# Designing a minibinder against flavin mononucleotide hydrolase 1

This site on chloroplastic flavin mononucleotide hydrolase 1, from flowering plants (Mesangiospermae), mixes oily and charged chemistry. Its helices present aromatic and aliphatic side chains, with acidic and basic groups among them and on neighboring loops. A binder has to cover the nonpolar surface while accommodating charges of both signs. All structures and binding outcomes here are computed predictions, and none comes from an experiment.

Target sequence: MVRLLPSLPPYLASLPKPTAPAFSSSLRPPTMSSSTPVPAAEASRPRKLPVLLFDVMDTIVRDPFYHHIPSFFQMSMKELLESKHPTAWSEFEMGMINESELAKKFFNDGRSFDLEGLKDCMVRAYEYVDGVEDILRSLKKNNYEMHTFTNYPVWYQLIEEKLKLSEYLSWTFCSCQIGKRKPSCDFYLHAVNHLSIDPGNCIFIDDRMVNIEAALSVGMVGLHFKDAEVLKNDLFSVGVELAPLVLEGETEAQ

Starting binder, 66 residues: MKLTKERREILEFMKEEMKEAGFSPEQIEQLMEKYEDELFDLLKELIKGYKTREEVMEEIRKLLEE

The two are predicted to dock like this:
Amino acid sequence: MVRLLPSLPPYLASLPKPTAPAFSSSLRPPTMSSSTPVPAAEASRPRKLPVLLFDVMDTIVRDPFYHHIPSFFQMSMKELLESKHPTAWSEFEMGMINESELAKKFFNDGRSFDLEGLKDCMVRAYEYVDGVEDILRSLKKNNYEMHTFTNYPVWYQLIEEKLKLSEYLSWTFCSCQIGKRKPSCDFYLHAVNHLSIDPGNCIFIDDRMVNIEAALSVGMVGLHFKDAEVLKNDLFSVGVELAPLVLEGETEAQ
Amino acid sequence: MKLTKERREILEFMKEEMKEAGFSPEQIEQLMEKYEDELFDLLKELIKGYKTREEVMEEIRKLLEE
């Protein structure tokens, strides 16, 4: 028998297992439990298919932050790091400040900048990572339940407006809405509790290994994203079926 | 992960930060060869403000001790 969890901090050994049924009428001694199936605690009820949790930036959507923000300000990354407020962006990603507060706080010296121009720059740069939209379409065609699991500010709405990720998955878990972030284990536990699912039935896809390690630590399956071809192979290896994308030119008479 | 122009630019910036923090060229080359992904992730945390420069450099020093 193989122990699949990495060597992780001991505090994860006491992860809550909220398997207690939400069916409150079962408070009596259970000698004569009703013949109704005791609903598993919502967090532990198995689904027919695994649930997929997707990182967004540099997994589904190319992240413009590291190139396009310095370029917009006509700065090197070094110049940007020296002139920006050390925590304004992380506060924005965590939902602690809104975009008006970001605009005032972004630079150490309090200088103003063209906020709408920066937003337009980001929107022009948002694009799907090559081949990933087809994977999302194939998964949706096979009825996989899919959610975002992302560290991103309220500008996730700009991504949705341009790229319509909601055609495939739900924007369920975003750090700015929940006030938790990857790789903190509490964010992953929040997702498990929200979905009422055994973590072993969650498949988490992310381009950063530190985020994958955190998912493994709470019992999820983790797939380290490299590119669409690797992702297809990894999904197959864990038993996920991709629907063929049959186009009009393909014959069924094989 | 495929190397992108962006990834290489970010990693070149990290090399400069390590030089300023007093890492030798030999230490930097060893870190880049063995711990590129960890350095990339630490730099992202620094730039977005989840870790201070001091915290990042301390974590990098621990990588050398391994």
């Amino acid at each position: 028998m193989v122990r699949l969890l990495p060597s992780l901090p001991p505090y994860l050994a006491s992860l809550p297992k909220p398997t207690a049924p939400a069916f409150s009428s079962s408070l009596r001694p259970p000698t004569m439990s009703s013949s109704t199936p005791v609903p598993a605690a919502e967090a532990s009820r198995p689904r027919k298919l695994p649930v997929l949790l997707f990182d967004v930036m540099d997994t589904i959507v190319r992240d413009p932050f590291y190139h396009h923000i310095p370029s917009f300000f006509q700065m090197s990354m070094k110049e940007l790091l020296e002139s920006k407020h050390p925590t304004a962006w992380s506060e924005f990603e965590m939902g602690m400040i809104n975009e008006s507060e970001l605009a005032k706080k972004f630079f150490n010296d309090g200088r103003s900048f063209d906020l709408e121009g920066l937003k337009d720059c980001m929107v022009r740069a948002y694009e799907y990572v090559d081949g990933v939209e087809d994977i999302l379409r194939s998964l949706k065609k096979n009825n996989y339940e899919m959610h975002t699991f992302t560290n991103y500010p309220v500008w996730y709405q700009l991504i949705e407006e341009k790229l319509k990720l909601s055609e495939y998955l739900s924007w369920t878990f975003c750090s700015c809405q929940i006030g938790k972030r990857k790789p903190s284990c509490d964010f992953y536990l929040h997702a498990v509790n929200h979905l009422s699912i055994d973590p072993g039935n969650c498949i988490f896809i992310d381009d950063r290994m530190v985020n994958i390690e955190a998912a493994l630590s709470v019992g999820m399956v983790g797939l380290h994203f490299k590119d669409a071809e690797v992702l297809k192979n990894d999904l197959f290896s864990v038993g996920v079926e991709l629907a063929p994308l049959v186009l009009e030119g393909e014959t069924e008479a094989q | 992960m495929k190397l992108t122009k962006e990834r290489r630019e970010i990693l070149e910036f990290m090399k400069e930060e390590m030089k300023e923090a007093g890492f030798s060229p030999e230490q930097i080359e060893q870190l880049m060869e063995k711990y590129e992904d960890e350095l990339f992730d630490l730099l992202k945390e620094l730039i977005k403000g989840y870790k201070t420069r001091e915290e990042v450099m301390e974590e990098i020093r621990k990588l050398l001790e391994e």

In the starting model, binder helix 1 sets I10 against target Y66 and F13 against target M77, K78 and L81. Binder helix 2 brings L46, I47 and K48 to the nonpolar surface, while its D41, K44, E45 and K48 form salt bridges. The following binder loop contains G49 and Y50. Each design makes one substitution in the template, meaning the best design so far.

## F40→L

Replacing F40 with leucine in binder helix 2 gives a design that ranks better, and it becomes the template. Neither side chain keeps a steady contact with the target, so the interface does not explain the gain. Leucine may fit better within the binder's own fold.

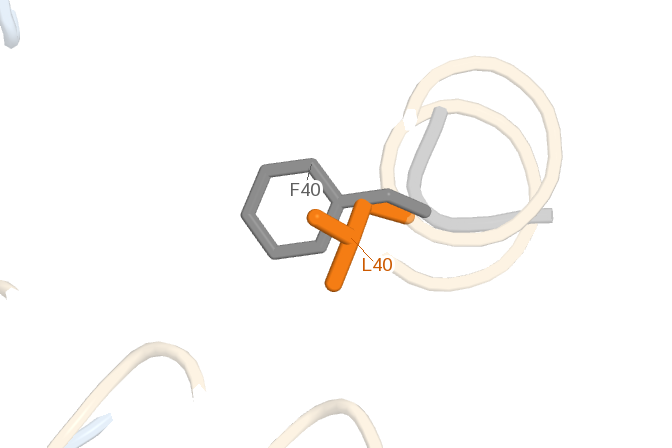
F40→L, with the old side chain gray and the new one orange; target residues, blue in the close-ups, are too distant to appear here. Here and below, any dashes link polar atoms that lie close in one sampled model; the text follows the consensus of the predictions, so the two can differ.

## G49→E

The loop substitution G49→E is strongly disfavored by the calculation and is discarded. Glycine only grazes target P86, T87 and S90. Glutamate makes a salt bridge to target K84 and hydrogen bonds to the target backbone at A88, W89 and S90.

Elsewhere, binder K48 loses its backbone hydrogen bond with target S90, and binder D41 and E45 lose salt bridges to target R208 and R181, respectively. New bridges from binder K44 and K48 do not rescue the design. Making room for a side chain here probably shifts the end of helix 2 out of position.

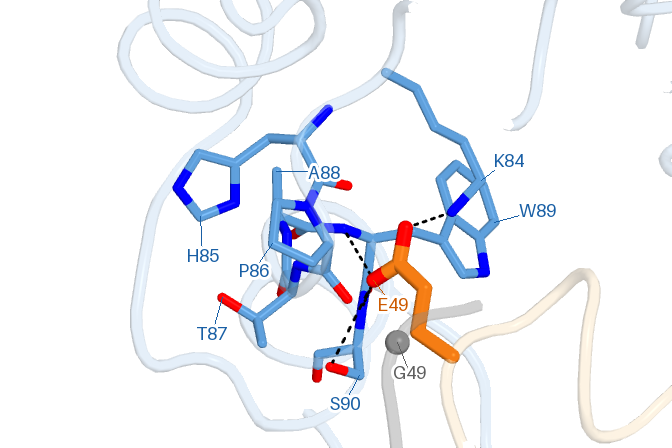
G49→E beside the target segment from K84 to S90.

## Y50→M

Computed binding goes down with Y50→M in the binder loop, so tyrosine stays. Its ring lies against target S90, E93 and R181, and it hydrogen bonds to E93. Methionine keeps only the R181 contact. The bridge from binder E45 to target R181 and the backbone bond from binder K48 to target S90 also disappear, suggesting that a flexible chain supports this region less well than a broad ring.

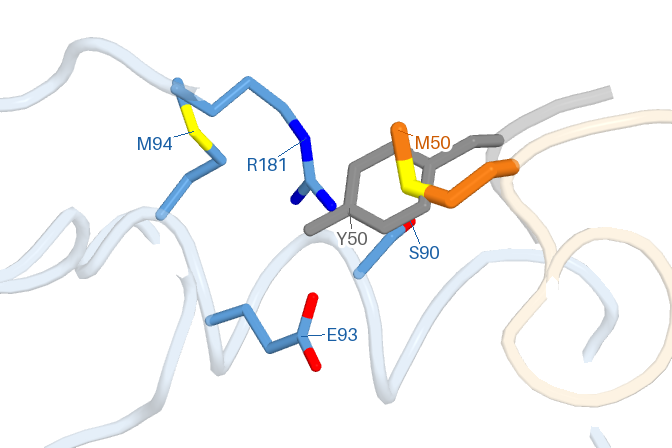
Y50→M with target S90, E93, M94 and R181.

## K44→V

With K44→V in helix 2, the design ranks about the same, and the template keeps lysine. Valine gives up the salt bridge to target D58, stays against target Y66 and touches target R208. Either the bridge contributes little, as is common for exposed ion pairs, or the new packing offsets its loss.

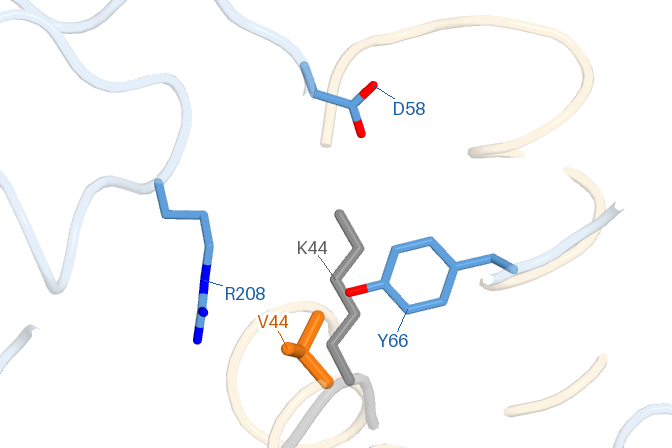
K44→V with target D58, Y66 and R208.

## D41→V

D41→V, also in helix 2, is expected to reduce affinity and is not kept. Aspartate rests against target R208 and pairs with its charge, whereas valine hardly reaches it. Losing this partner is a plausible cause, and valine's branched shape is also a modest fit for a helix.

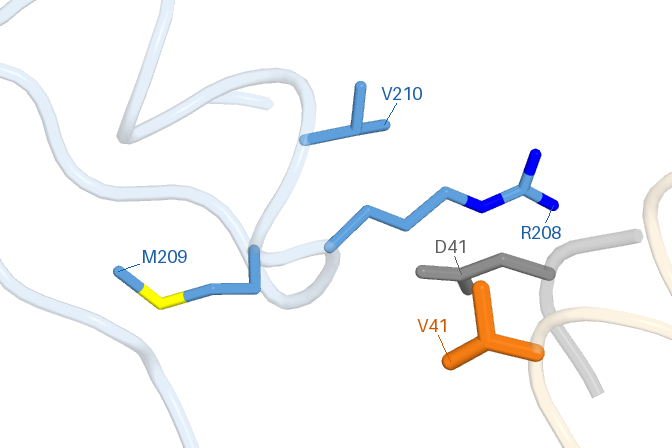
D41→V near target R208, M209 and V210.

## E17→I

Substituting isoleucine for E17 in binder helix 1 leaves computed binding essentially unchanged, and the template stands. The salt bridge to target K78 is lost, and isoleucine finds no lasting contact. Binder E20 also pairs with that lysine, which may make the E17 bridge dispensable.

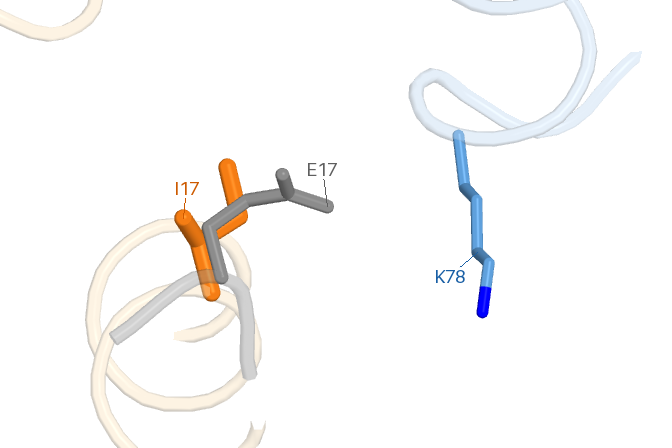
E17→I beside target K78.

## E45→Q

The design carrying E45→Q in helix 2 ranks worse and is set aside. Glutamate forms salt bridges with target R181 and R208, while glutamine merely brushes R208. Because the two side chains are nearly the same size, the comparison points to negative charge as the useful property beside these arginines.

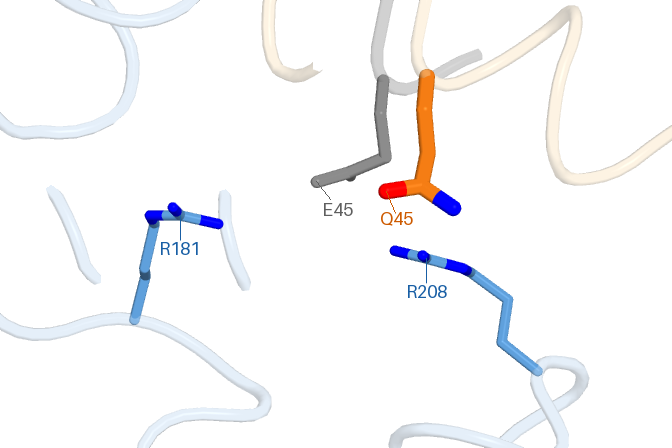
E45→Q with target R181 and R208.

## K48→L

The calculation is about neutral on K48→L at the end of helix 2, so lysine remains. Leucine loses the salt bridge to target E93 but preserves contact with target F65 and W89, along with the backbone hydrogen bond to target S90. This position seems to work largely through its backbone and hydrocarbon portion, which both residues supply.

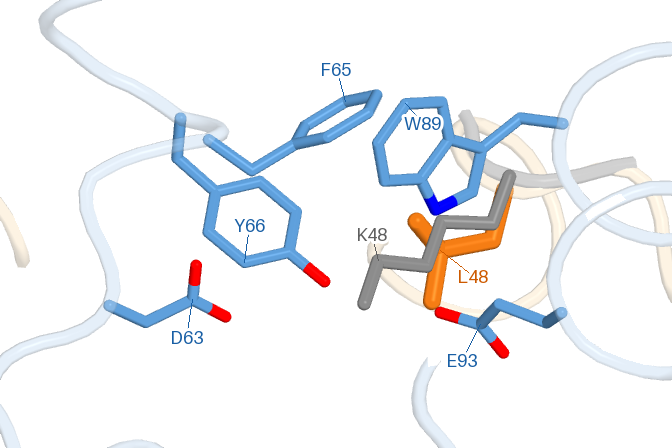
K48→L among target D63, F65, Y66, W89 and E93.

## K2→S

K2→S, near the start of helix 1, ranks level with the template and is not adopted. Both residues only skim target R62. Binder M1 gains contacts with target R62 and H67, while binder E9 loses its hydrogen bond to H67. These rearrangements at the interface edge appear to have little net effect.

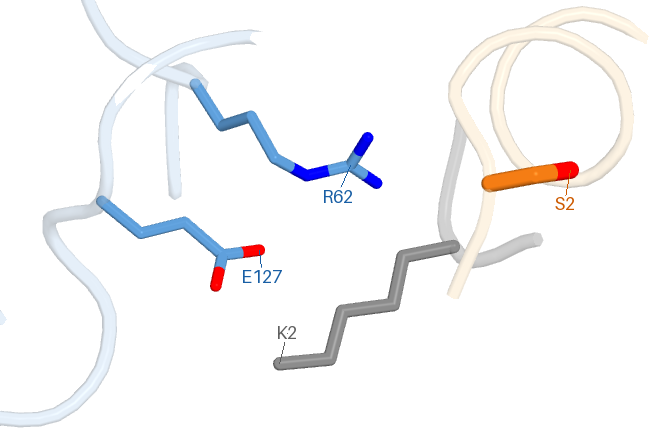
K2→S with target R62 and E127.

## I47→M

Computed binding goes up with I47→M in helix 2, and this design becomes the template, with L40 retained. Isoleucine contacts target F65, Y66 and M77. Methionine keeps Y66 and M77, reaches target L81 in place of F65, and preserves the backbone hydrogen bond to target K84. Its longer, unbranched chain may follow this nonpolar surface more closely.

Binder K48 also gains contact with target Y66 and a salt bridge to target D63. Both appear in designs that rank worse too, so they are unlikely to explain the improvement alone.

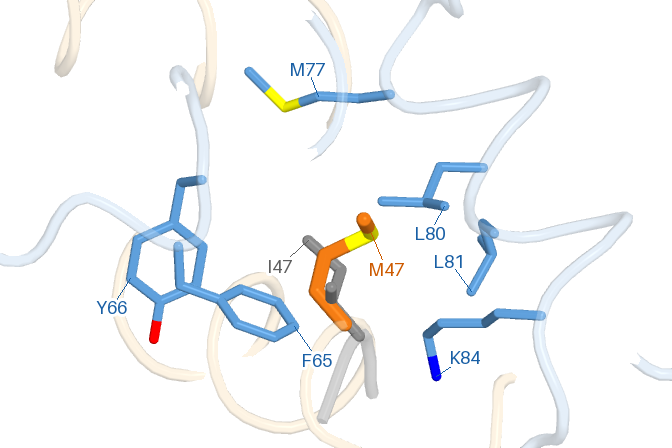
I47→M among target F65, Y66, M77, L80, L81 and K84.

## Y50→F

Y50→F makes no appreciable difference to predicted affinity, and the template retains tyrosine. Phenylalanine lacks the hydrogen bond to target E93 but still lies against target S90, E93 and R181, and it adds target M94. Together with the poorer result for methionine, this suggests that the aromatic ring matters more than the hydroxyl.

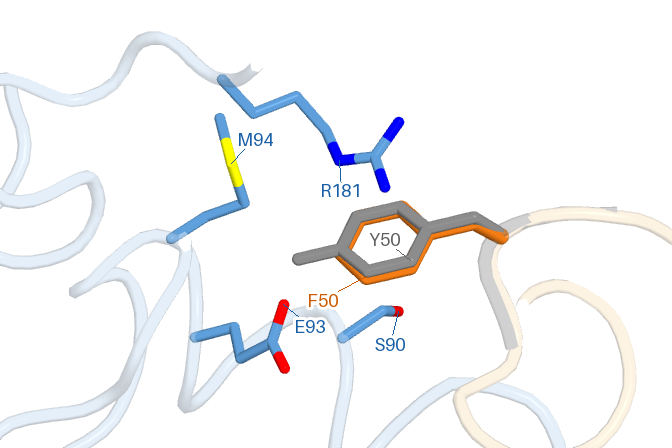
Y50→F with target S90, E93, M94 and R181.

## E36→P

Placing proline at binder E36 in helix 2 leaves the ranking about where it is, and the substitution is not carried forward. Neither residue engages the target steadily. Proline often disrupts helices, and the contacts do not show why it is tolerated here.

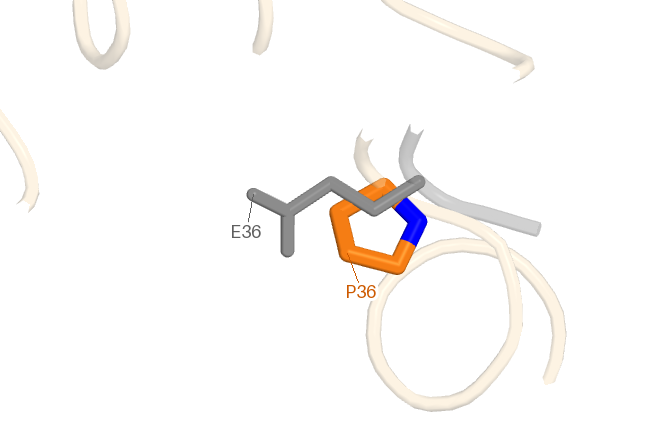
E36→P, with no target residue near enough to be drawn.

## F13→L

The calculation favors F13→L in helix 1, which joins L40 and M47 in the template. Phenylalanine touches target M77, K78 and L81, while leucine keeps only M77 and K78. Binder E6 gains contact with target Y66, but binder M47 loses target L81, binder K48 loses its packing against target E93, and binder E17 approaches the like charge of target E82.

The contacts offer no clear explanation, although the smaller side chain may let helix 1 settle more comfortably. The result also suggests that binder M47 need not touch target L81 for a design to rank well.

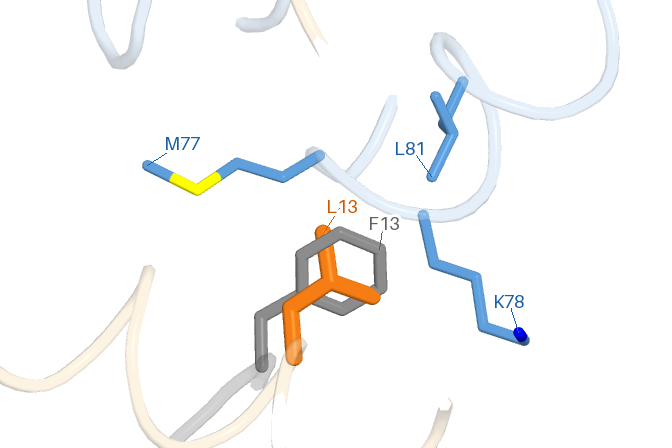
F13→L with target M77, K78 and L81.

## G49→N

G49→N in the binder loop is expected to reduce affinity, so glycine stays. In this template, the glycine backbone hydrogen bonds to target S90. Asparagine loses that bond, instead bonding to the target backbone at H85, P86 and W89 and resting against P86 and T87. As with glutamate, added contacts accompany a poorer result, which suggests that this turn benefits from glycine's small size or backbone freedom.

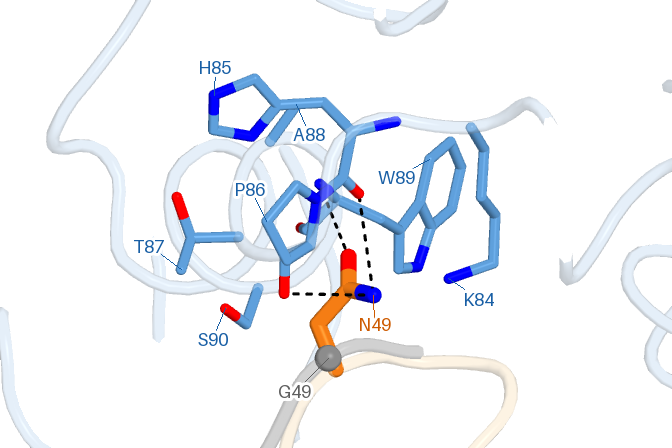
G49→N beside the target segment from K84 to S90.

## E6→Q

Computed binding holds about steady with E6→Q in helix 1, and the template is unchanged. Glutamate touches target Y66 and H67 but sits near the negative charge of target D58. Glutamine hydrogen bonds to D58 and keeps Y66 while losing H67, and binder L3 gains contact with D58. Any relief of repulsion seems small or offset by the lost contact.

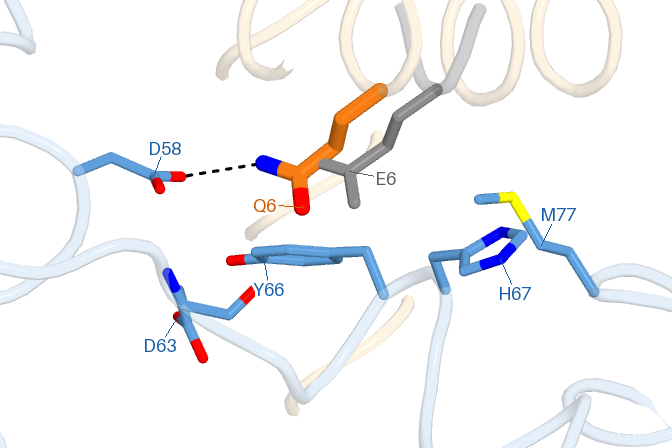
E6→Q with target D58, D63, Y66, H67 and M77.

## The resulting design

The best design combines F40→L, I47→M and F13→L. It ranks far better than the starting binder, and its interface is predicted with confidence.

Final sequence: MKLTKERREILELMKEEMKEAGFSPEQIEQLMEKYEDELLDLLKELMKGYKTREEVMEEIRKLLEE

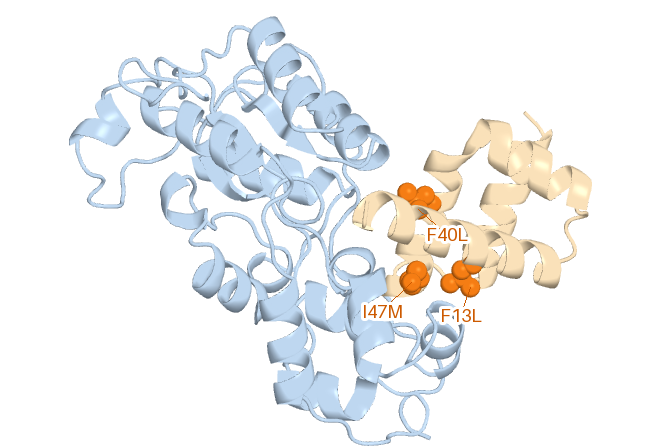
The final complex, with the target pale blue, the binder pale orange, and substituted binder side chains L13, L40 and M47 as orange spheres.

## What this target wants from a binder

The predictions favor a nonpolar center in which binder I10, L13, L46 and M47 cover target Y66, M77 and L81. Methionine is preferred to isoleucine at position 47, and leucine to phenylalanine at 13 and, away from the interface, at 40.

Around that center, they favor acidic residues at binder positions 41 and 45, facing target R208, although only E45 retains a salt bridge in the final model. Position 48 accepts lysine or leucine against target F65 and W89, with its backbone bonded to target S90. The binder loop does best with glycine at 49 and an aromatic ring at 50.

The charges at binder positions 2, 6, 17, 36, 44 and 48 can each be removed individually with little computed effect. The changes to avoid are neutralizing 41 or 45, removing the ring at 50, and adding a side chain at 49, even one that makes new hydrogen bonds.